The target is uridine kinase from Enterococcaceae, possibly a single domain of it: MYRYLHRTPAFFVLVKHSIIFAGGGYENGLGKRVILKVRQRRDFMKRGKVVVVSGVTASGKTTLVRELSRLADGIVISFDDYSIDALPSAPSFDYFLQDPRAAINQYDISLLLKDLKRAMSIQPIIFVDFPFGYEHQDLRQLIDTVIYLKTPLDIAFARQIKRDYTNESKEAILTWADTYLSYARELFVLHEQIIAETSRLCTGWCSTS

The starting design is a 63-residue minibinder: MKTFKTLEELEKYIEEKKDGVKAKVIKILETENVVLAFVKKDDGYYIYVLKKDGDLLVMVDGN

The predicted pose of the binder on its target:
Amino acid sequence: MYRYLHRTPAFFVLVKHSIIFAGGGYENGLGKRVILKVRQRRDFMKRGKVVVVSGVTASGKTTLVRELSRLADGIVISFDDYSIDALPSAPSFDYFLQDPRAAINQYDISLLLKDLKRAMSIQPIIFVDFPFGYEHQDLRQLIDTVIYLKTPLDIAFARQIKRDYTNESKEAILTWADTYLSYARELFVLHEQIIAETSRLCTGWCSTS
Amino acid sequence: MKTFKTLEELEKYIEEKKDGVKAKVIKILETENVVLAFVKKDDGYYIYVLKKDGDLLVMVDGN
């Protein structure tokens, strides 16, 4: 049972309708030919299914993606593995605050996309650790489901300190707390608002650890 | 270890009230080798993972 994979009873579901990727017109208008098309729809839907896990820093995205991958014999593609934040195209914090959707779409995710498309031809299910849900236009059409972790920000903050600052000085912890109060919390609030705004399904409670 | 012959059987099992907790299957994502069931319960949301073994669905226990 997934609930027991994490230490808190955090809950989530952000479920989008399954067919964002418009294959042949049958998926967009079909339901009515289910019996005949079930066999043929399998051929049409041969590509691997893409499950994105999104959320703020220390929300539990990486833990959930690893555990789902282990349980489902899937593979993981992680935004953080491509150093996308370090590319010249990465938006500034100020730009993100001013126009978050434009900033998200400024990220160059082309290398992640190449690996994802290759994985989709080989693997039946791929879990993508990606912070922005459906918001990046180049990724949106490939996504079958987004799981958004609505971990309360105070819990995520505490988790980050315990995870990343256990061996750091008191001064380092207080400096991060100052940064969090000054900038990071506002970014995380805005991040959650954006993702909920693009969901076709109600944002629920986020899972969990 | 729980096994199921069909998605309908899986959904009935999940939605059967247990220990006073209601559960509703919100979405099923089916692939060639696994099924993910997204479930809302009274205390929150859960993800069930099942592997396909021939015609059977075998629920995978998380740690």

The site combines a hydrophobic patch (target Leu68, Leu71 and Ala72 on a helix; Ile125, Phe127 and Ile147 on strands) with polar residues such as Lys49, Asp73 and Thr145. The binder meets it mainly with strands 2, 3 and 4. No experiments stand behind these structures or binding outcomes; all are computed. Each variant is made from, and compared with, the best design so far, called the template.

If p.Asn33Met were made in a binder loop, would binding to the target suffer?

Prediction: Yes, binding is expected to suffer. Asn33 rests against target Pro124, whereas methionine only grazes target Leu149 in a different binding pose. The asparagine may help position the binder.

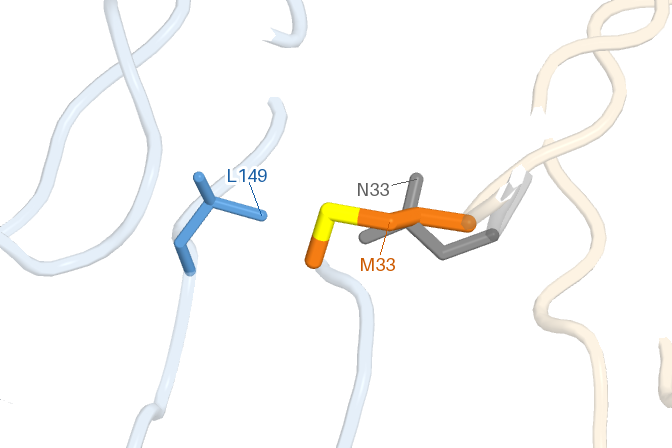
Mutation p.Asn33Met near target Leu149, with the old binder laid onto the new pose, the old side chain gray, the new one orange and the target blue. Here and below, any dashes link polar atoms that lie close in one sampled model; a bond that most other predictions lack is treated as absent in the text.

Does p.Ile47Phe, on binder strand 4, compromise recognition of the target?

Prediction: Yes, modelled recognition is compromised. Ile47 sits against target Leu68. The variant cannot be placed reliably, so its contacts are unknown, but a rigid ring may fit poorly beside the helix.

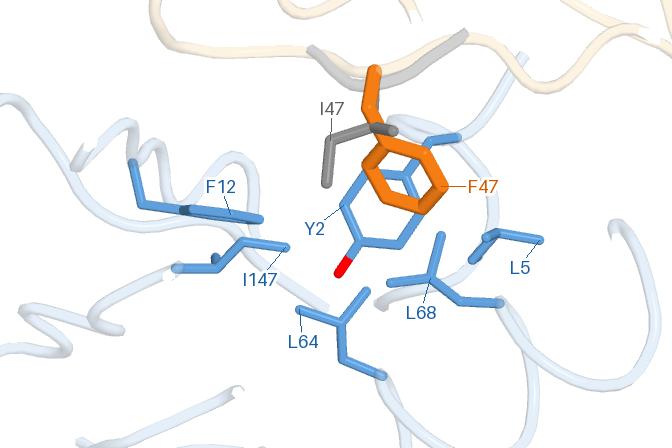
Mutation p.Ile47Phe, overlaid on the template's pose, with target Phe12, Leu64 and Leu68.

Is binding lost with p.Tyr45Arg, on binder strand 4?

Prediction: Yes, computed binding declines. Tyr45 lies against target Phe11 and Phe12. In a shifted pose, arginine instead contacts target Trp205 and hydrogen-bonds to the backbone of Thr203, apparently a poor exchange for the aromatic packing.

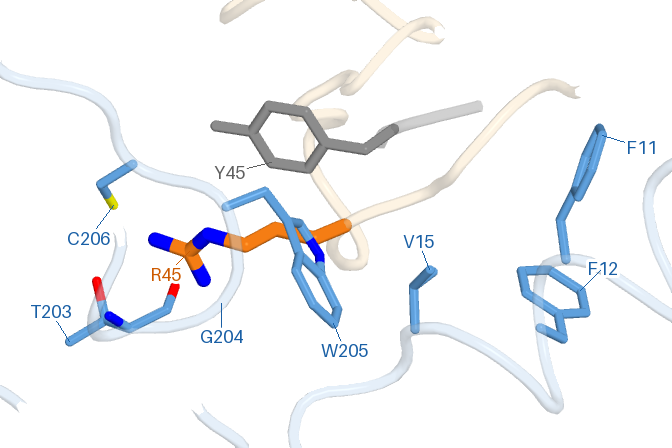
Mutation p.Tyr45Arg with target Phe11, Phe12, Thr203 and Trp205.

If p.Ile47Glu were made on binder strand 4, would binding suffer?

Prediction: Yes, predicted binding would suffer greatly. An acid replaces the hydrocarbon touching target Leu68, and no dependable pose emerges. Stripping water from a charge to put it against leucine is costly, which may explain the severity.

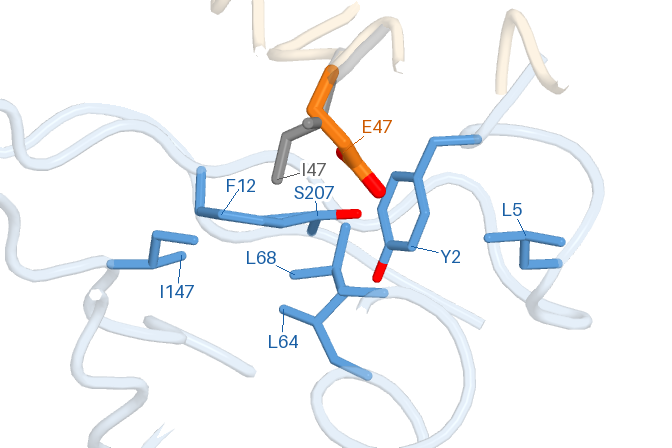
Mutation p.Ile47Glu, overlaid on the template's pose, with target Leu64, Leu68 and Ile147.

Does p.Phe38Gln, on binder strand 3, compromise recognition?

Prediction: Yes, recognition is expected to weaken. Phe38 covers target Thr145 and Ile147, while glutamine finds no lasting partner and the binder shifts. A flexible, polar side chain probably cannot replace the ring's broad nonpolar face.

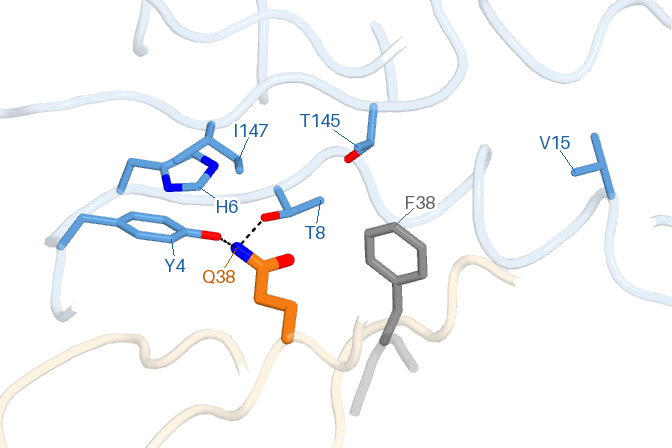
Mutation p.Phe38Gln with target Val15, Thr145 and Ile147.

Is binding lost with p.Leu36Lys, on binder strand 3?

Prediction: Yes, modelled binding declines sharply. Leu36 nestles against target Ile125 and Phe127, and the variant has no trustworthy pose. Neither target side chain can offset a positive charge, so burying lysine there is probably expensive.

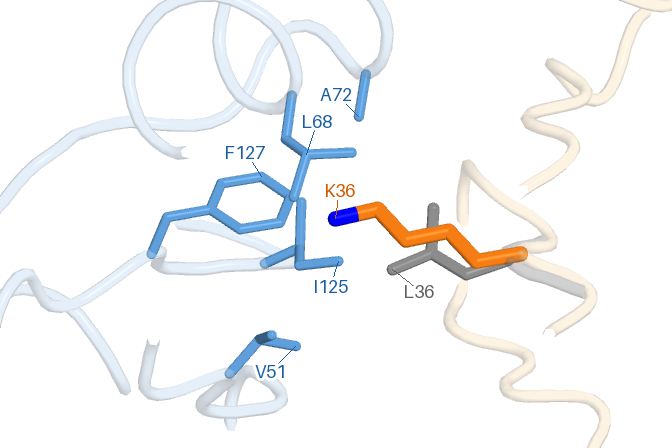
Mutation p.Leu36Lys, overlaid on the template's pose, with target Ile125 and Phe127.

If p.Leu29Phe were made on binder strand 2, would binding suffer?

Prediction: Yes, computed binding would suffer badly. Leu29 leans on target Lys49, whose long carbon stem offers a packing surface. The variant's placement is uncertain, but since both leucine and phenylalanine are hydrophobic, size or shape is the likelier problem.

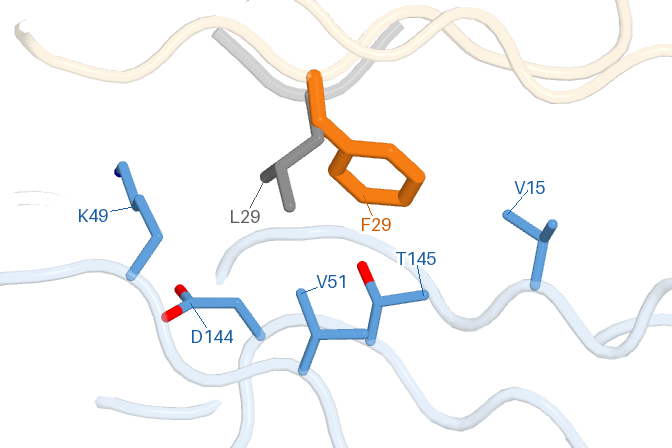
Mutation p.Leu29Phe, overlaid on the template's pose, with target Lys49, Val51 and Thr145.

Does p.Thr31Ala, on binder strand 2, compromise recognition?

Prediction: No, predicted recognition improves. Thr31 touches target Lys49, Pro124 and Ile125; alanine keeps Lys49 and Ile125. The pose adjusts, and binder Asn33 gains a hydrogen bond to the backbone of target Ala72. The smaller side chain may let the neighbouring loop settle. This variant becomes the template.

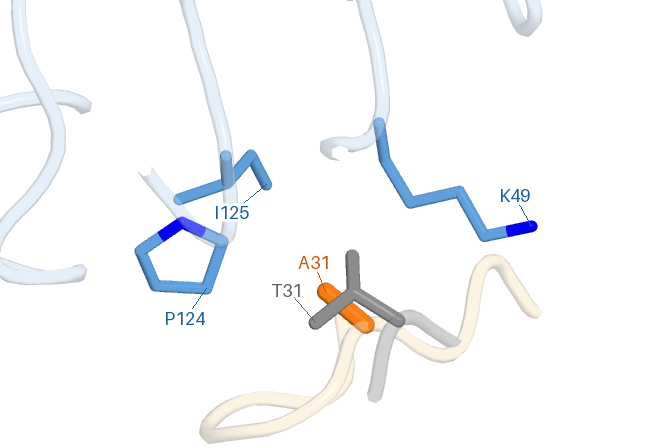
Mutation p.Thr31Ala with target Lys49, Pro124 and Ile125.

Is binding lost with p.Lys27His, on binder strand 2?

Prediction: No, modelled binding strengthens. Lys27 hydrogen-bonds to target Thr145 and the backbone of Asp144. As the binder shifts, histidine keeps the Thr145 bond and trades the other for contact with target Phe21. Its ring may help by combining hydrogen bonding with a compact packing surface. The mutation joins Ala31 in the template.

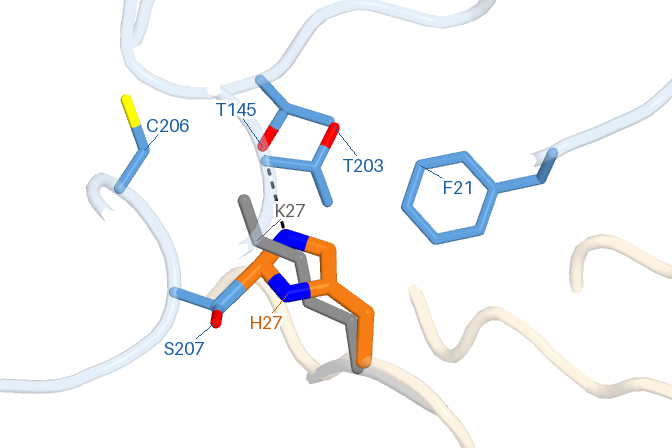
Mutation p.Lys27His, with the old binder laid onto the new pose, beside target Phe21 and Thr145.

If p.Val60Lys were made in a loop near the binder's C terminus, would binding suffer?

Prediction: No, binding is actually expected to improve. In the template Val60 touches target Leu71, whereas lysine has no consistent partner and the pose moves. The contacts do not explain the gain. Lys60 is carried forward with His27 and Ala31.

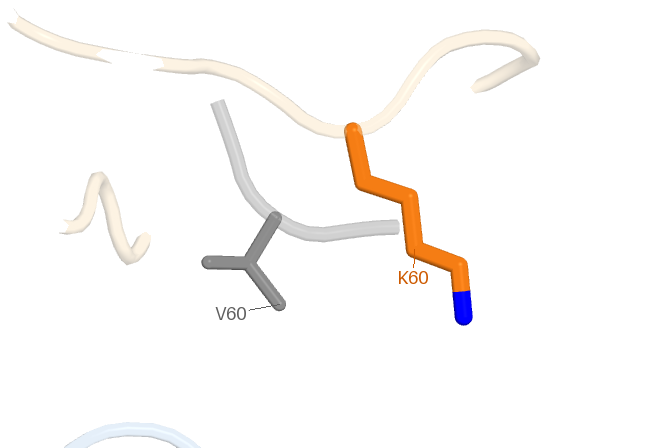
Mutation p.Val60Lys, with the old binder laid onto the new pose and no target residue close enough to draw.

Does p.Ala31Arg, on binder strand 2, compromise recognition?

Prediction: Yes, computed recognition is severely compromised. Ala31 fits against target Lys49 and Ile125, and the arginine variant yields no reliable pose. Since alanine also outperforms threonine, space seems limited here; repulsion from Lys49 may add to the cost.

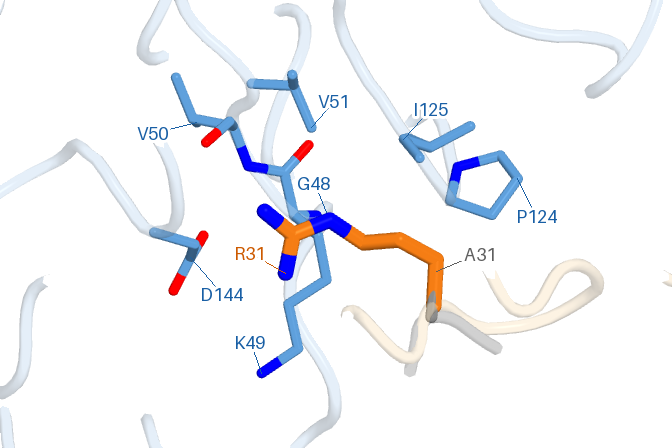
Mutation p.Ala31Arg, overlaid on the template's pose, with target Lys49, Pro124 and Ile125.

Is binding lost with the loop mutation p.Asn33Met when it is made in the current template?

Prediction: Yes, predicted binding falls steeply. Asn33 now both touches target Pro124 and bonds to the backbone of Ala72. Methionine holds no stable contact, although in the shifted pose binder Ile26 reaches target Leu201. The penalty exceeds that in the starting design, perhaps because there is now a hydrogen bond to lose.

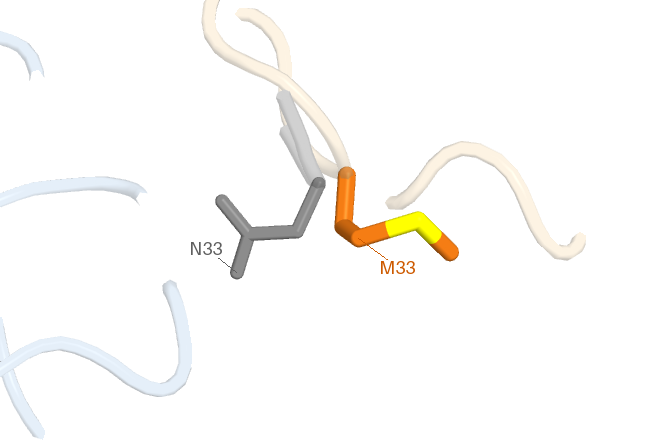
Mutation p.Asn33Met, with the old binder laid onto the new pose and no target residue within drawing range.

If p.Phe38Trp were made on binder strand 3, would binding suffer?

Prediction: Yes, modelled binding would suffer. In this template Phe38 contacts target Val13, Thr145 and Ile147. Tryptophan retains Thr145 and Ile147 but loses Val13 as the binder moves, suggesting that ring shape matters as well as aromatic character.

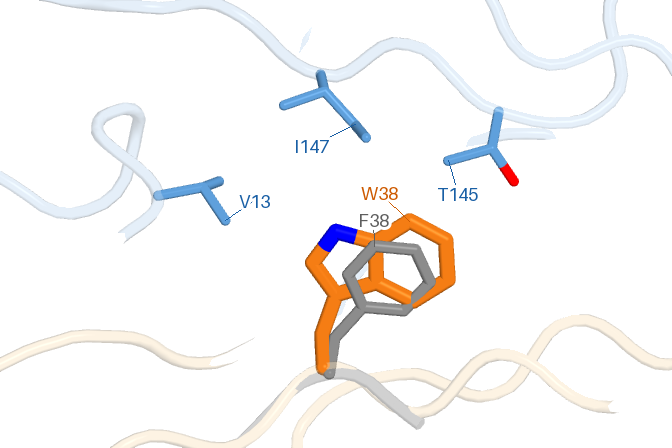
Mutation p.Phe38Trp, with the old binder laid onto the new pose, beside target Val13, Thr145 and Ile147.

Does p.Asp42Glu, in a binder loop, compromise recognition?

Prediction: No, predicted recognition is essentially unaffected. The pose shifts, but neither acid maintains contact with the target, so lengthening the side chain while keeping its charge plausibly matters little. The template retains Asp42.

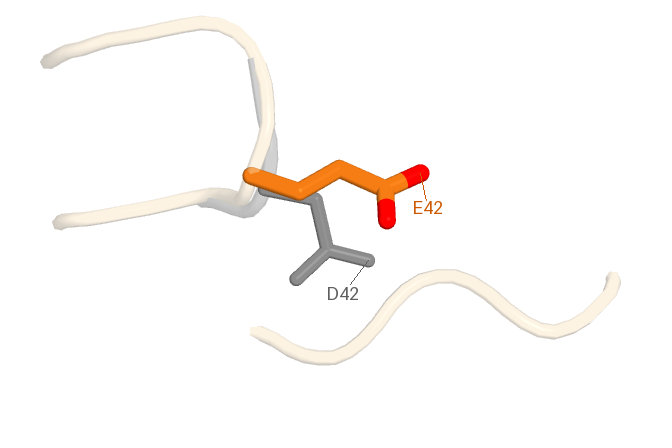
Mutation p.Asp42Glu, with the old binder laid onto the new pose and no target residue near enough to show.

Is binding lost with p.Val34Tyr, on binder strand 3?

Prediction: Yes, computed binding declines. Val34 touches target Ala72 and Ile125. Tyrosine keeps Ala72 but leaves Ile125 to contact and hydrogen-bond with target Asp73. As the pose shifts, binder Lys51 loses its salt bridge to Asp73, and binder Asn33 loses its hold on target Ala72 and Pro124. The new bond apparently cannot repay these losses.

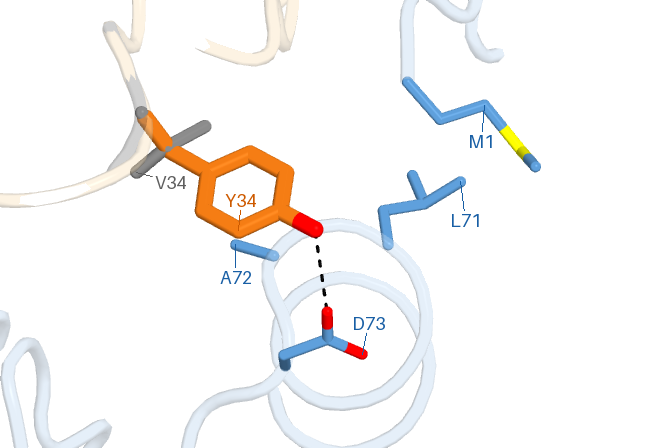
Mutation p.Val34Tyr, with the old binder laid onto the new pose, beside target Leu71, Ala72 and Asp73.

If p.Asn33Tyr were made in the loop before binder strand 3, would binding suffer?

Prediction: Yes, binding is expected to suffer heavily. Like asparagine, tyrosine touches target Pro124, but the bond to the backbone of target Ala72 disappears and the binder sits differently. Together with the methionine variants, this suggests a preference for a short, polar side chain.

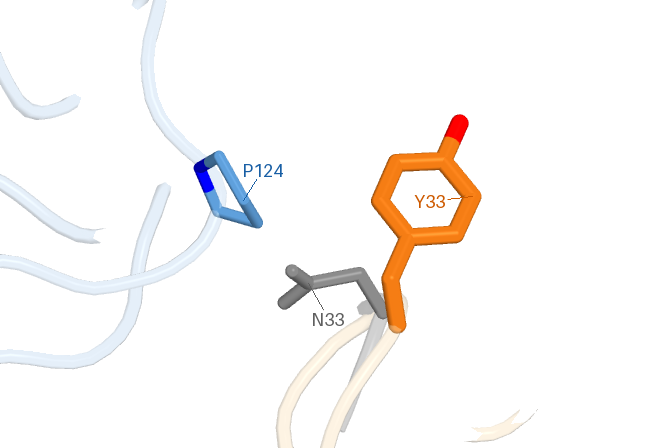
Mutation p.Asn33Tyr, with the old binder laid onto the new pose, beside target Pro124.

Does p.Ile47Leu, on binder strand 4, compromise recognition?

Prediction: Yes, modelled recognition weakens. Both isomers touch target Leu68, but with leucine the pose moves and binder Leu36 parts from target Phe127. Even moving a branch point may disturb neighbouring packing.

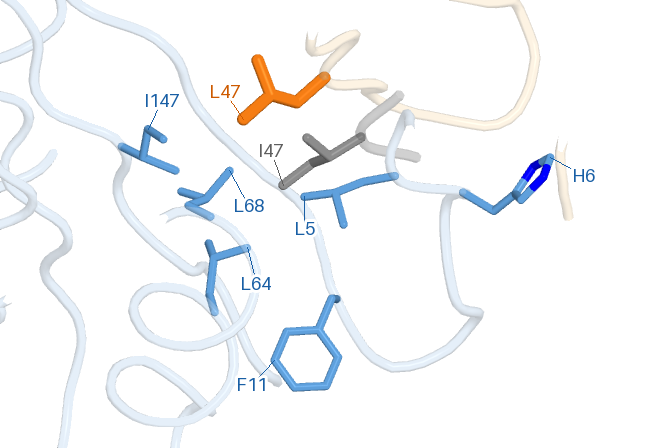
Mutation p.Ile47Leu with target Leu64, Leu68 and Ile147.

The best design carries p.Lys27His, p.Thr31Ala and p.Val60Lys. Its interface is modelled with confidence, and it is predicted to bind far better than the starting design.

Its sequence is: MKTFKTLEELEKYIEEKKDGVKAKVIHILEAENVVLAFVKKDDGYYIYVLKKDGDLLVMKDGN

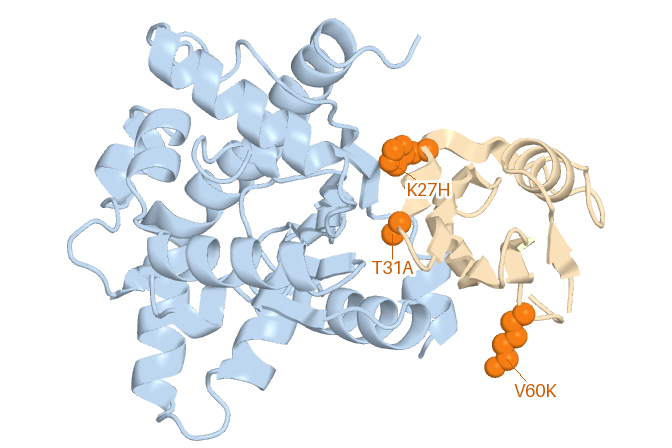
The whole final complex, with the target pale blue, the binder pale orange and the mutated side chains as orange spheres.

The predictions favor a binder with a closely fitted hydrophobic face: Val34 against target Ala72 and Ile125, Leu36 against target Ile125 and Phe127, Phe38 over target Val13, Thr145 and Ile147, and the beta-branched Ile47 against target Leu68. They also favor an aromatic Tyr45 beside target Phe11, and Leu29 and a small Ala31 beside target Lys49.

Among polar binder residues, they favor Asn33, bonded to the backbone of target Ala72, and His27, bonded to target Thr145 and, in the final model, touching Val15. Lysine is preferred to valine at binder position 60 for reasons that remain unclear. Binder Tyr46 meets target Arg7, Val49 meets target Leu71 and Ala72, and Lys51 pairs with target Asp73, though no variant tests these positions directly.

On the binder, the predictions argue against charge at positions 36, 45 and 47, extra bulk at 29, 31, 33, 34, 38 and 47, a polar replacement for Phe38, and altered branching at Ile47.